Researcher: A lysine at the end of a helix, ringed by antibody aspartates, marks this site on the FeoC domain-containing HTH-type transcriptional regulator from Pseudomonadota.

The target is: MIMSDLTSHLRSQGRAALRDLSYRFDTDPEALRGMLELLERKGRVRKLPGGTPCSGCSSCDPVAIELYEWVD

The starting antibody Fv is: VH: QVQLVQSGAEVKKPGASVKVSCKGSGYTFTSHFLHWVRQAPGQRLEWIGEIHLVDGVAKYNQKFKGRVTLTVDISASTAYMELSSLRSEDTAVYYCARPSGIYSGKHAIWGQGTLVTVSS VL: DVVMTQSPLSLPVTPGEPASISCRSSQSLLDDDGDTWLNWYLQKPGQSPQLLIYGVSSRASGVPDRFSGSGSGTDFTLKISRVEAEDVGVYYCMQSLHIPITFGQGTKVEIK

Modelled complex:
């Protein structure tokens, strides 16, 4: 259910940040990372370069800069 | 177009290490996982491990536990496989390969292979 | 480790005749989303493996339609409707659902 909703959302938006997906699906970022990796292996999405978690910042959400892109 | 070009054949003694390079073409290099697979003479293909070319995170076949290291130099579009503590049974052709997904076979390609011979 | 078992291991064929290769896995290759993680590769003499079929039945780019894949769960088949001389080589099935990724023993197809 959530995998199909995640897939549909990425297909329609083209690109999404992990943080935004976590809020949208009310799902822990680590669980979403696992789902996104599966979609990568299937050839549905790719993780973008420069999607590095914020480091050394006490107020930064470590998922804030992870970006994923739908692969046509 | 996608190409994976590997370094040349190596002859090593038992106990040594070998480092095989795999150089990829342009933009397609940084978008996927890269796998390493070997084939000993007369044997089936054997998966060594994979590395994610965006973040450098590797996963390994437990059979090679502690002996294999996968790395990537993104700026040189080159991945490396290092296998240490070589034994005669490590004699094989070593391949780097971009996998297919299950929804797309686009850019699925194998390097030409690198023969590593381990003998005393 | 998931064991992939191919049958036959040697397949001499007459050009123009059909060929069929079986692959069985020791565990299901069907994931929770209904996708099946089975690919076929051909290694022609002196060459690297090349992708023929991905996701059980999808032909890779440039693969002639005389090649077809089928199956589900643990039982898979590659068929060549009319074997040509260029089809000689070793055919491997591969599963990539379970780590480590594993391959079948290979089926050597040769002209008799």
């Amino acid at each position: 259910m959530i995998m199909s909703d995640l897939t549909s959302h990425l297909r329609s938006q083209g690109r999404a940040a992990l943080r935004d997906l976590s809020y949208r699906f009310d799902t822990d970022p680590e669980a979403l990372r696992g789902m996104l990796e599966l979609l990568e292996r299937k050839g549905r999405v790719r993780k973008l370069p420069g999607g590095t978690p914020c480091s050394g910042c006490s107020s930064c959400d470590p998922v804030a800069i992870e970006l994923y892109e739908w692969v046509d | 177009q996608v190409q994976l070009v590997q370094s040349g054949a190596e002859v090593k003694k038992p106990g040594a290490s070998v480092k095989v390079s795999c150089k990829g073409s342009g933009y397609t290099f940084t978008s996927h996982f890269l796998h390493w697979v070997r084939q000993a003479p007369g044997q089936r293909l054997e998966w060594i491990g994979e590395i994610h070319l965006v973040d450098g995170v590797a996963k390994y076949n437990q059979k090679f536990k502690g002996r294999v290291t996968l790395t990537v130099d993104i700026s040189a579009s080159t991945a490396y496989m290092e296998l240490s503590s070589l034994r005669s049974e490590d004699t094989a052709v070593y391949y780097c390969a971009r996998p297919s997904g299950i929804y797309s076979g686009k850019h699925a390609i194998w390097g030409q292979g690198t023969l590593v011979t381990v003998s005393s | 480790d998931v064991v992939m078992t191919q049958s036959p291991l040697s397949l001499p064929v007459t050009p123009g005749e059909p060929a069929s290769i079986s692959c069985r896995s020791s565990q299901s290759l069907l994931d929770d989303d209904g996708d099946t993680w089975l690919n076929w590769y051909l290694q022609k003499p002196g060459q690297s493996p090349q992708l023929l079929i991905y996701g059980v039945s999808s032909r890779a780019s440039g693969v002639p339609d005389r090649f077809s894949g089928s199956g589900s769960g643990t039982d898979f088949t590659l068929k060549i409707s009319r074997v040509e001389a260029e089809d000689v080589g070793v055919y491997y099935c591969m599963q990539s659902l379970h780590i480590p990724i594993t391959f079948g023993q290979g089926t050597k197809v040769e002209i008799k």

Modeller: That lysine is K42. Antibody residues carry HC or LC for heavy or light chain, numbered sequentially along each; unprefixed residues are the target's. All structures and binding effects are computed, not measured, and may be mistaken.

Researcher: Is HC I102D with LC W37Q favourable for binding?

Modeller: It is predicted to be neutral, so the start remains the incumbent, our best design so far. HC D102 loses the backbone hydrogen bond to K42 and rests against G43. LC Q37 gives up the tryptophan's packing on L38, R41 and K42. New contacts, HC H32 with R46 and LC D31 with L38, may compensate.

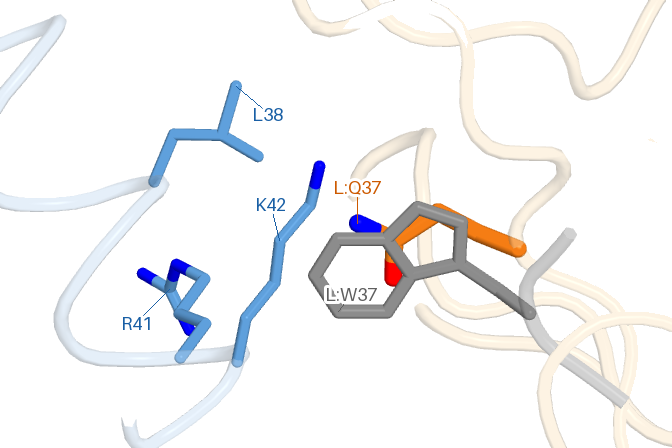
LC W37Q near L38, R41 and K42, with the old side chain gray, the new orange and target residues blue. Only one of the repeated predictions is pictured each time, with dashes for its possible hydrogen bonds; the description keeps to bonds found in a majority of the models.

Researcher: Does HC S104T with LC D33S tighten or loosen the complex?

Modeller: Neither, in the model, and the incumbent stays. HC T104 remains peripheral, while LC S33 drops a salt bridge to K42. The neighbouring LC D31 and LC D35 may satisfy that charge well enough.

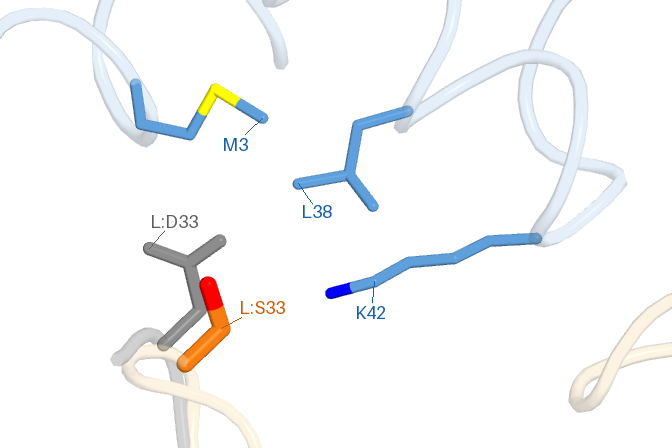
LC D33S beside target M3, L38 and K42.

Researcher: How does HC S31G with HC G101R change binding?

Modeller: It leaves predicted binding about as is, so neither is kept. HC G31 lets go of R46. HC R101 lies against R41, K42 and G43, which glycine only grazes, but HC I102 loses its backbone bond to K42. Gains and losses may cancel.

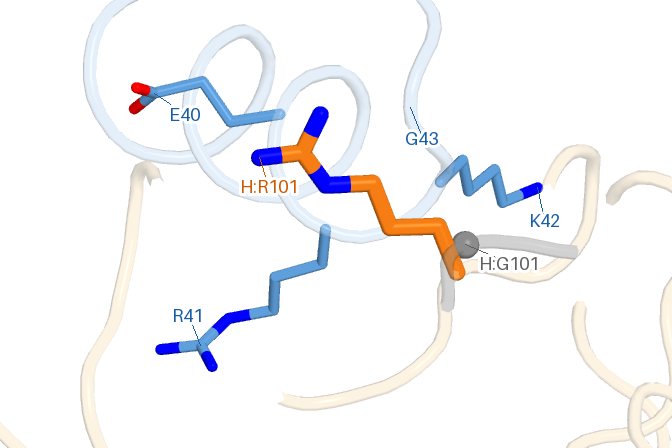
HC G101R with target E40, R41, K42 and G43.

Researcher: Is HC G101A with HC S104N an improvement or a regression?

Modeller: A predicted improvement, and both join the incumbent. These heavy CDR3 positions go from glancing contact to packing, HC A101 on K42 and HC N104 on G43, although HC I102 stops packing on K42. Slightly larger side chains plausibly fit the helix end better, but neither earns the credit alone.

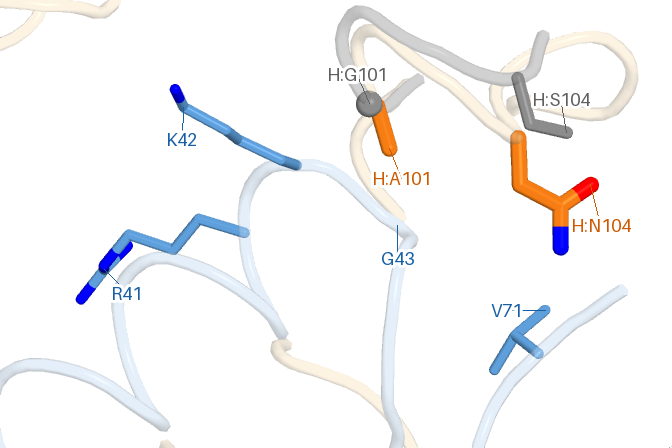
HC G101A and HC S104N near target R41, K42, G43 and V71.

Researcher: Should HC F33H, HC D55S, HC A101Y and HC Y103F go into affinity maturation?

Modeller: No, together they seem to undermine modelled binding. HC H33 loses the phenylalanine's packing on E40 and R41, and HC S55 cannot keep the salt bridge to K47. Those losses may outweigh the wider reach of HC Y101, across R41 to G43. HC F103 preserves the tyrosine's contacts.

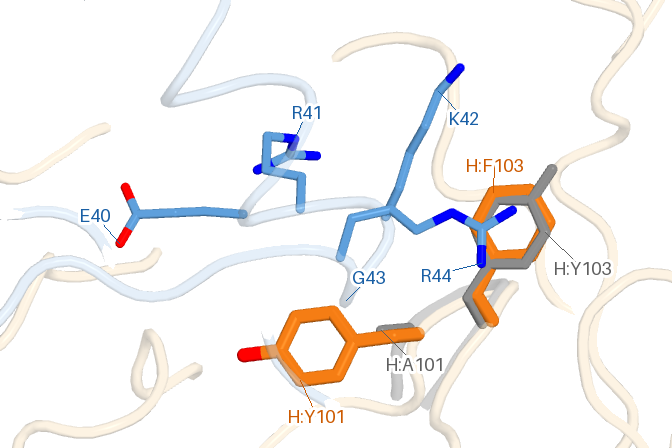
HC Y103F and HC A101Y along target E40 to R44.

Researcher: Does HC Y103V with HC N104H hold the target more firmly?

Modeller: No, less firmly by prediction, so both are dropped. HC V103 retains the backbone bond to K42 and packing on K42 and R44, adding G43. HC H104 gains a hydrogen bond to the G43 backbone. The contacts don't explain the decline.

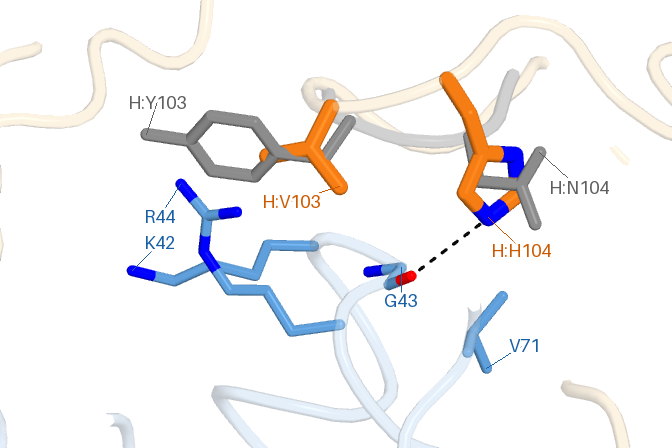
HC Y103V and HC N104H beside target K42, G43, R44 and V71.

Researcher: Is HC H52R with LC L97F a favourable step?

Modeller: Yes, the prediction is favourable, and both carry forward. HC R52 turns a hydrogen bond with E40 into a salt bridge, despite lying against positive K47. LC F97 reaches L38, where leucine has no lasting contact, and HC V54 picks up P49. Charge pairing, hydrophobic packing or both could be responsible.

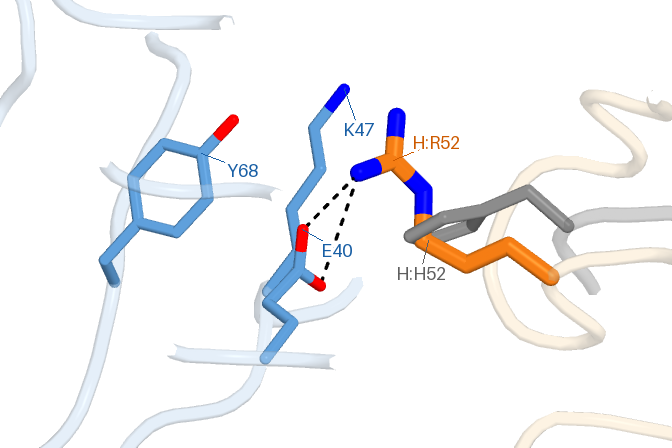
HC H52R among target E40, K47 and Y68.

Researcher: Does HC F33R with LC S96Q tighten or loosen the complex?

Modeller: It loosens the modelled complex, so the incumbent stands. HC R33 trades aromatic packing on E40 for salt bridges to E37 and E40, but puts positive charge against R41. LC Q96 loses the serine's backbone hydrogen bond to R41. Poorer surroundings for R41 may cost more than the bridges return.

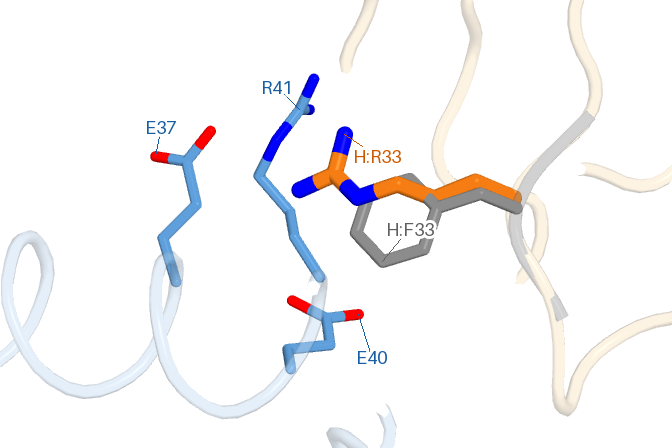
HC F33R with target E37, E40 and R41.

Researcher: What do HC V57K, HC A58T, LC I99F and LC I101Y do to binding?

Modeller: They boost predicted binding, and all are kept. Where the isoleucines only brush R41, LC F99 packs against it and LC Y101 hydrogen-bonds to it; aromatic rings generally suit arginine's flat, charged end. HC K57, unlike valine, reaches E37, taking over the salt bridge from HC K59. HC T58 stays off the target, and HC R52 stops packing on K47. No substitution's share is isolated.

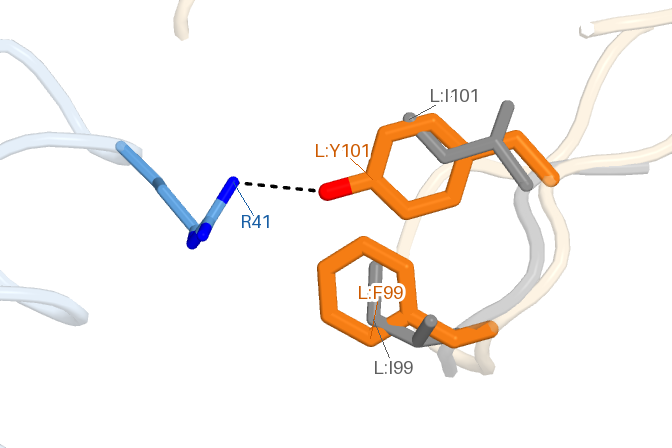
LC I99F and LC I101Y beside target R41.

Researcher: Is HC Y103T with LC D35E an improvement or a regression?

Modeller: A large predicted regression, and it is discarded. HC T103 loses the tyrosine's hold on K42 and R44, while HC I102 loses its backbone bond and HC N104 leaves G43. LC E35 still touches K42 but forms no salt bridge, suggesting that reach matters as well as charge.

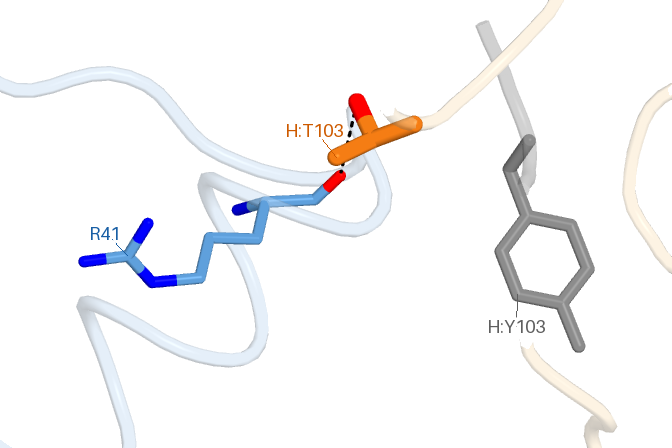
HC Y103T with target R41, the old binder laid onto the new pose.

Researcher: Should HC S31N and HC R52K go into affinity maturation?

Modeller: They are optional: computed binding seems unaffected, and the incumbent is unchanged. HC N31 makes fuller contact with R46, and HC K52 bridges to E37 as well as E40. Either positive side chain appears acceptable there.

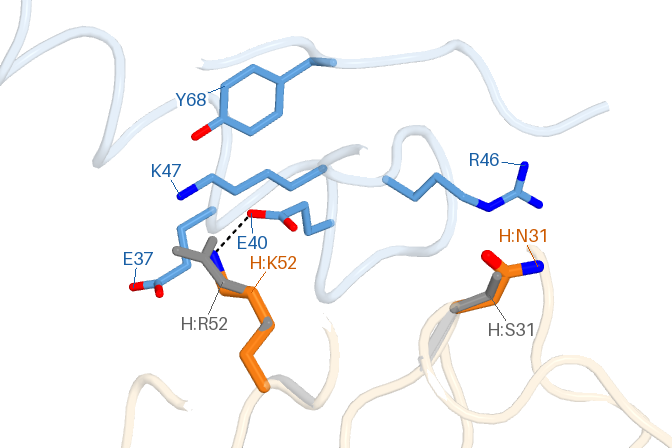
HC R52K and HC S31N near target E37, E40, R46 and K47.

Researcher: Do HC R52F, HC Y103S, LC D31N and LC D35G hold the target more firmly?

Modeller: No, far less firmly by prediction, and none is kept. No reliable binding arrangement emerges, so the new contacts are unknown. Removing charges that pair with E40 and K42, along with the ring against K42 and R44, is a plausible cause.

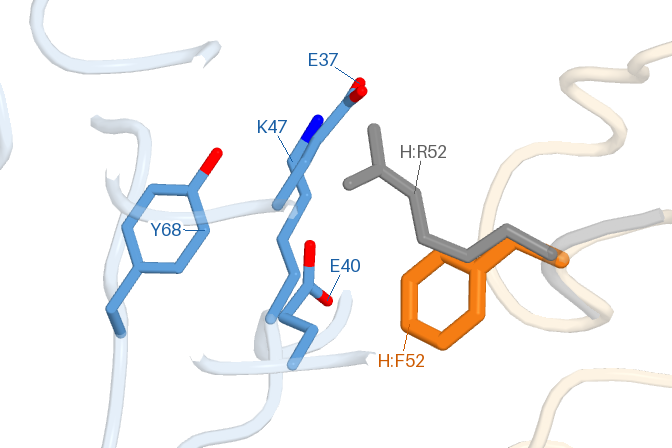
HC R52F near target E37, E40, K47 and Y68, the variant laid onto the earlier design's pose.

Researcher: Are HC I102T, HC Y103P, LC D35I and LC F99L favourable?

Modeller: No, they are predicted to be strongly unfavourable and are dropped. This variant cannot be placed with confidence either. Proline lacks a backbone NH and could disrupt the loop's bonding to K42, while the LC substitutions remove an acid beside K42 and a ring beside R41.

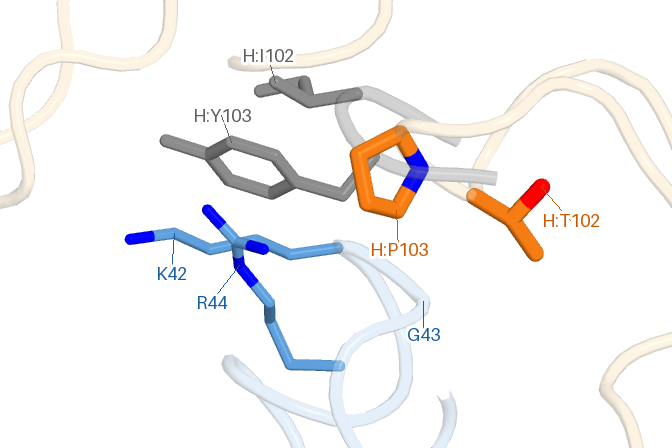
HC Y103P and HC I102T with target K42, G43 and R44.

Researcher: Do HC F33Y, HC V54I, HC K57D and HC Y103N tighten or loosen the complex?

Modeller: They loosen the modelled complex greatly, so the incumbent stays. HC D57 faces E37 with like charge, although HC K59 resumes that bridge. HC N103 only skims R44, and the loop loses its backbone bonds to K42 and packing on G43. That probably outweighs the new hydrogen bond from HC Y33 to E40. HC I54 packs as valine does.

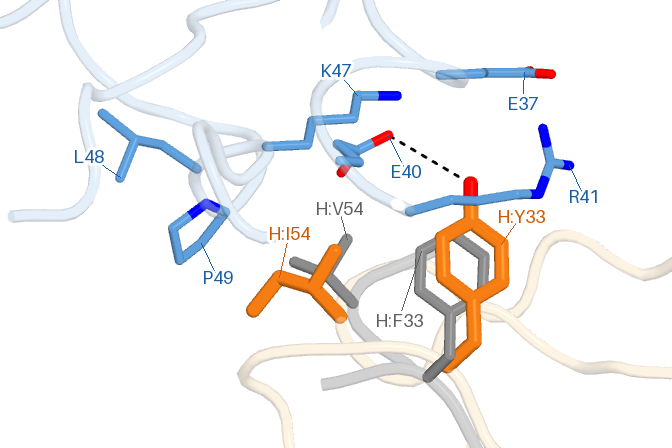
HC V54I and HC F33Y near target E40, R41, K47 and P49.

Researcher: How does HC F33L with LC F99A change binding?

Modeller: Expected binding stays about the same, and neither is adopted. HC L33 keeps R41 but leaves E40, LC A99 loses R41, and the HC E50 salt bridge to R41 goes. Regained contacts, LC S96 with R41 and HC R52 with K47, may offset this.

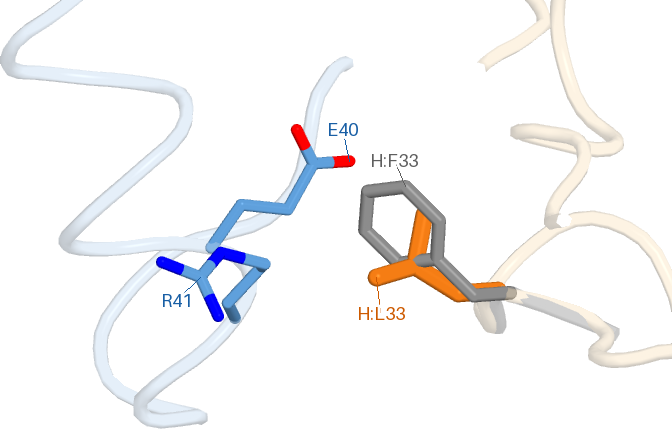
HC F33L beside target E40 and R41.

Researcher: Which design comes out best?

Modeller: The incumbent carrying HC H52R, HC V57K, HC A58T, HC G101A, HC S104N, LC L97F, LC I99F and LC I101Y. It is predicted to bind far better than the start, with moderate confidence in its interface.

Its sequence is: VH: QVQLVQSGAEVKKPGASVKVSCKGSGYTFTSHFLHWVRQAPGQRLEWIGEIRLVDGKTKYNQKFKGRVTLTVDISASTAYMELSSLRSEDTAVYYCARPSAIYNGKHAIWGQGTLVTVSS VL: DVVMTQSPLSLPVTPGEPASISCRSSQSLLDDDGDTWLNWYLQKPGQSPQLLIYGVSSRASGVPDRFSGSGSGTDFTLKISRVEAEDVGVYYCMQSFHFPYTFGQGTKVEIK

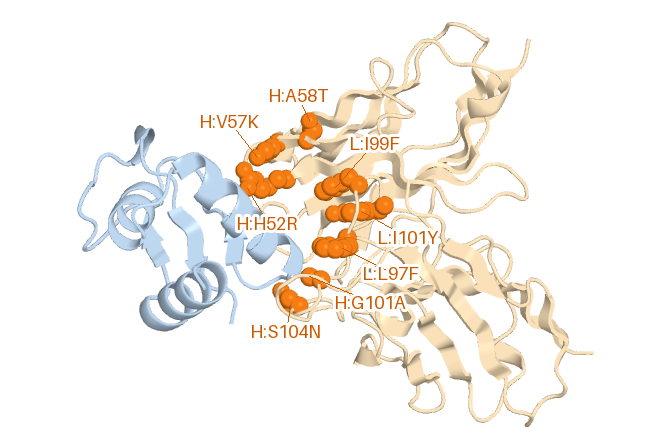
The final complex, target pale blue and binder pale orange, with side chains that differ from the start as orange spheres.

Researcher: What does this target want from a binder?

Modeller: The predictions favour aspartates around K42, at LC 31 and LC 35, with LC 33 more dispensable. They favour a heavy CDR3 backbone bonded to K42, with tyrosine at HC 103 and compact residues at HC 101 and HC 104. Every step replacing that tyrosine fares worse, though always alongside other substitutions.

They also favour positive side chains at HC 52 and HC 57 for E40 and E37, an acid at HC 55 for K47, and light CDR3 aromatics near L38 and R41, though the ring at LC 99 appears replaceable. They argue against stripping acids from K42, putting an acid opposite E37, or adding arginine at HC 33 beside R41.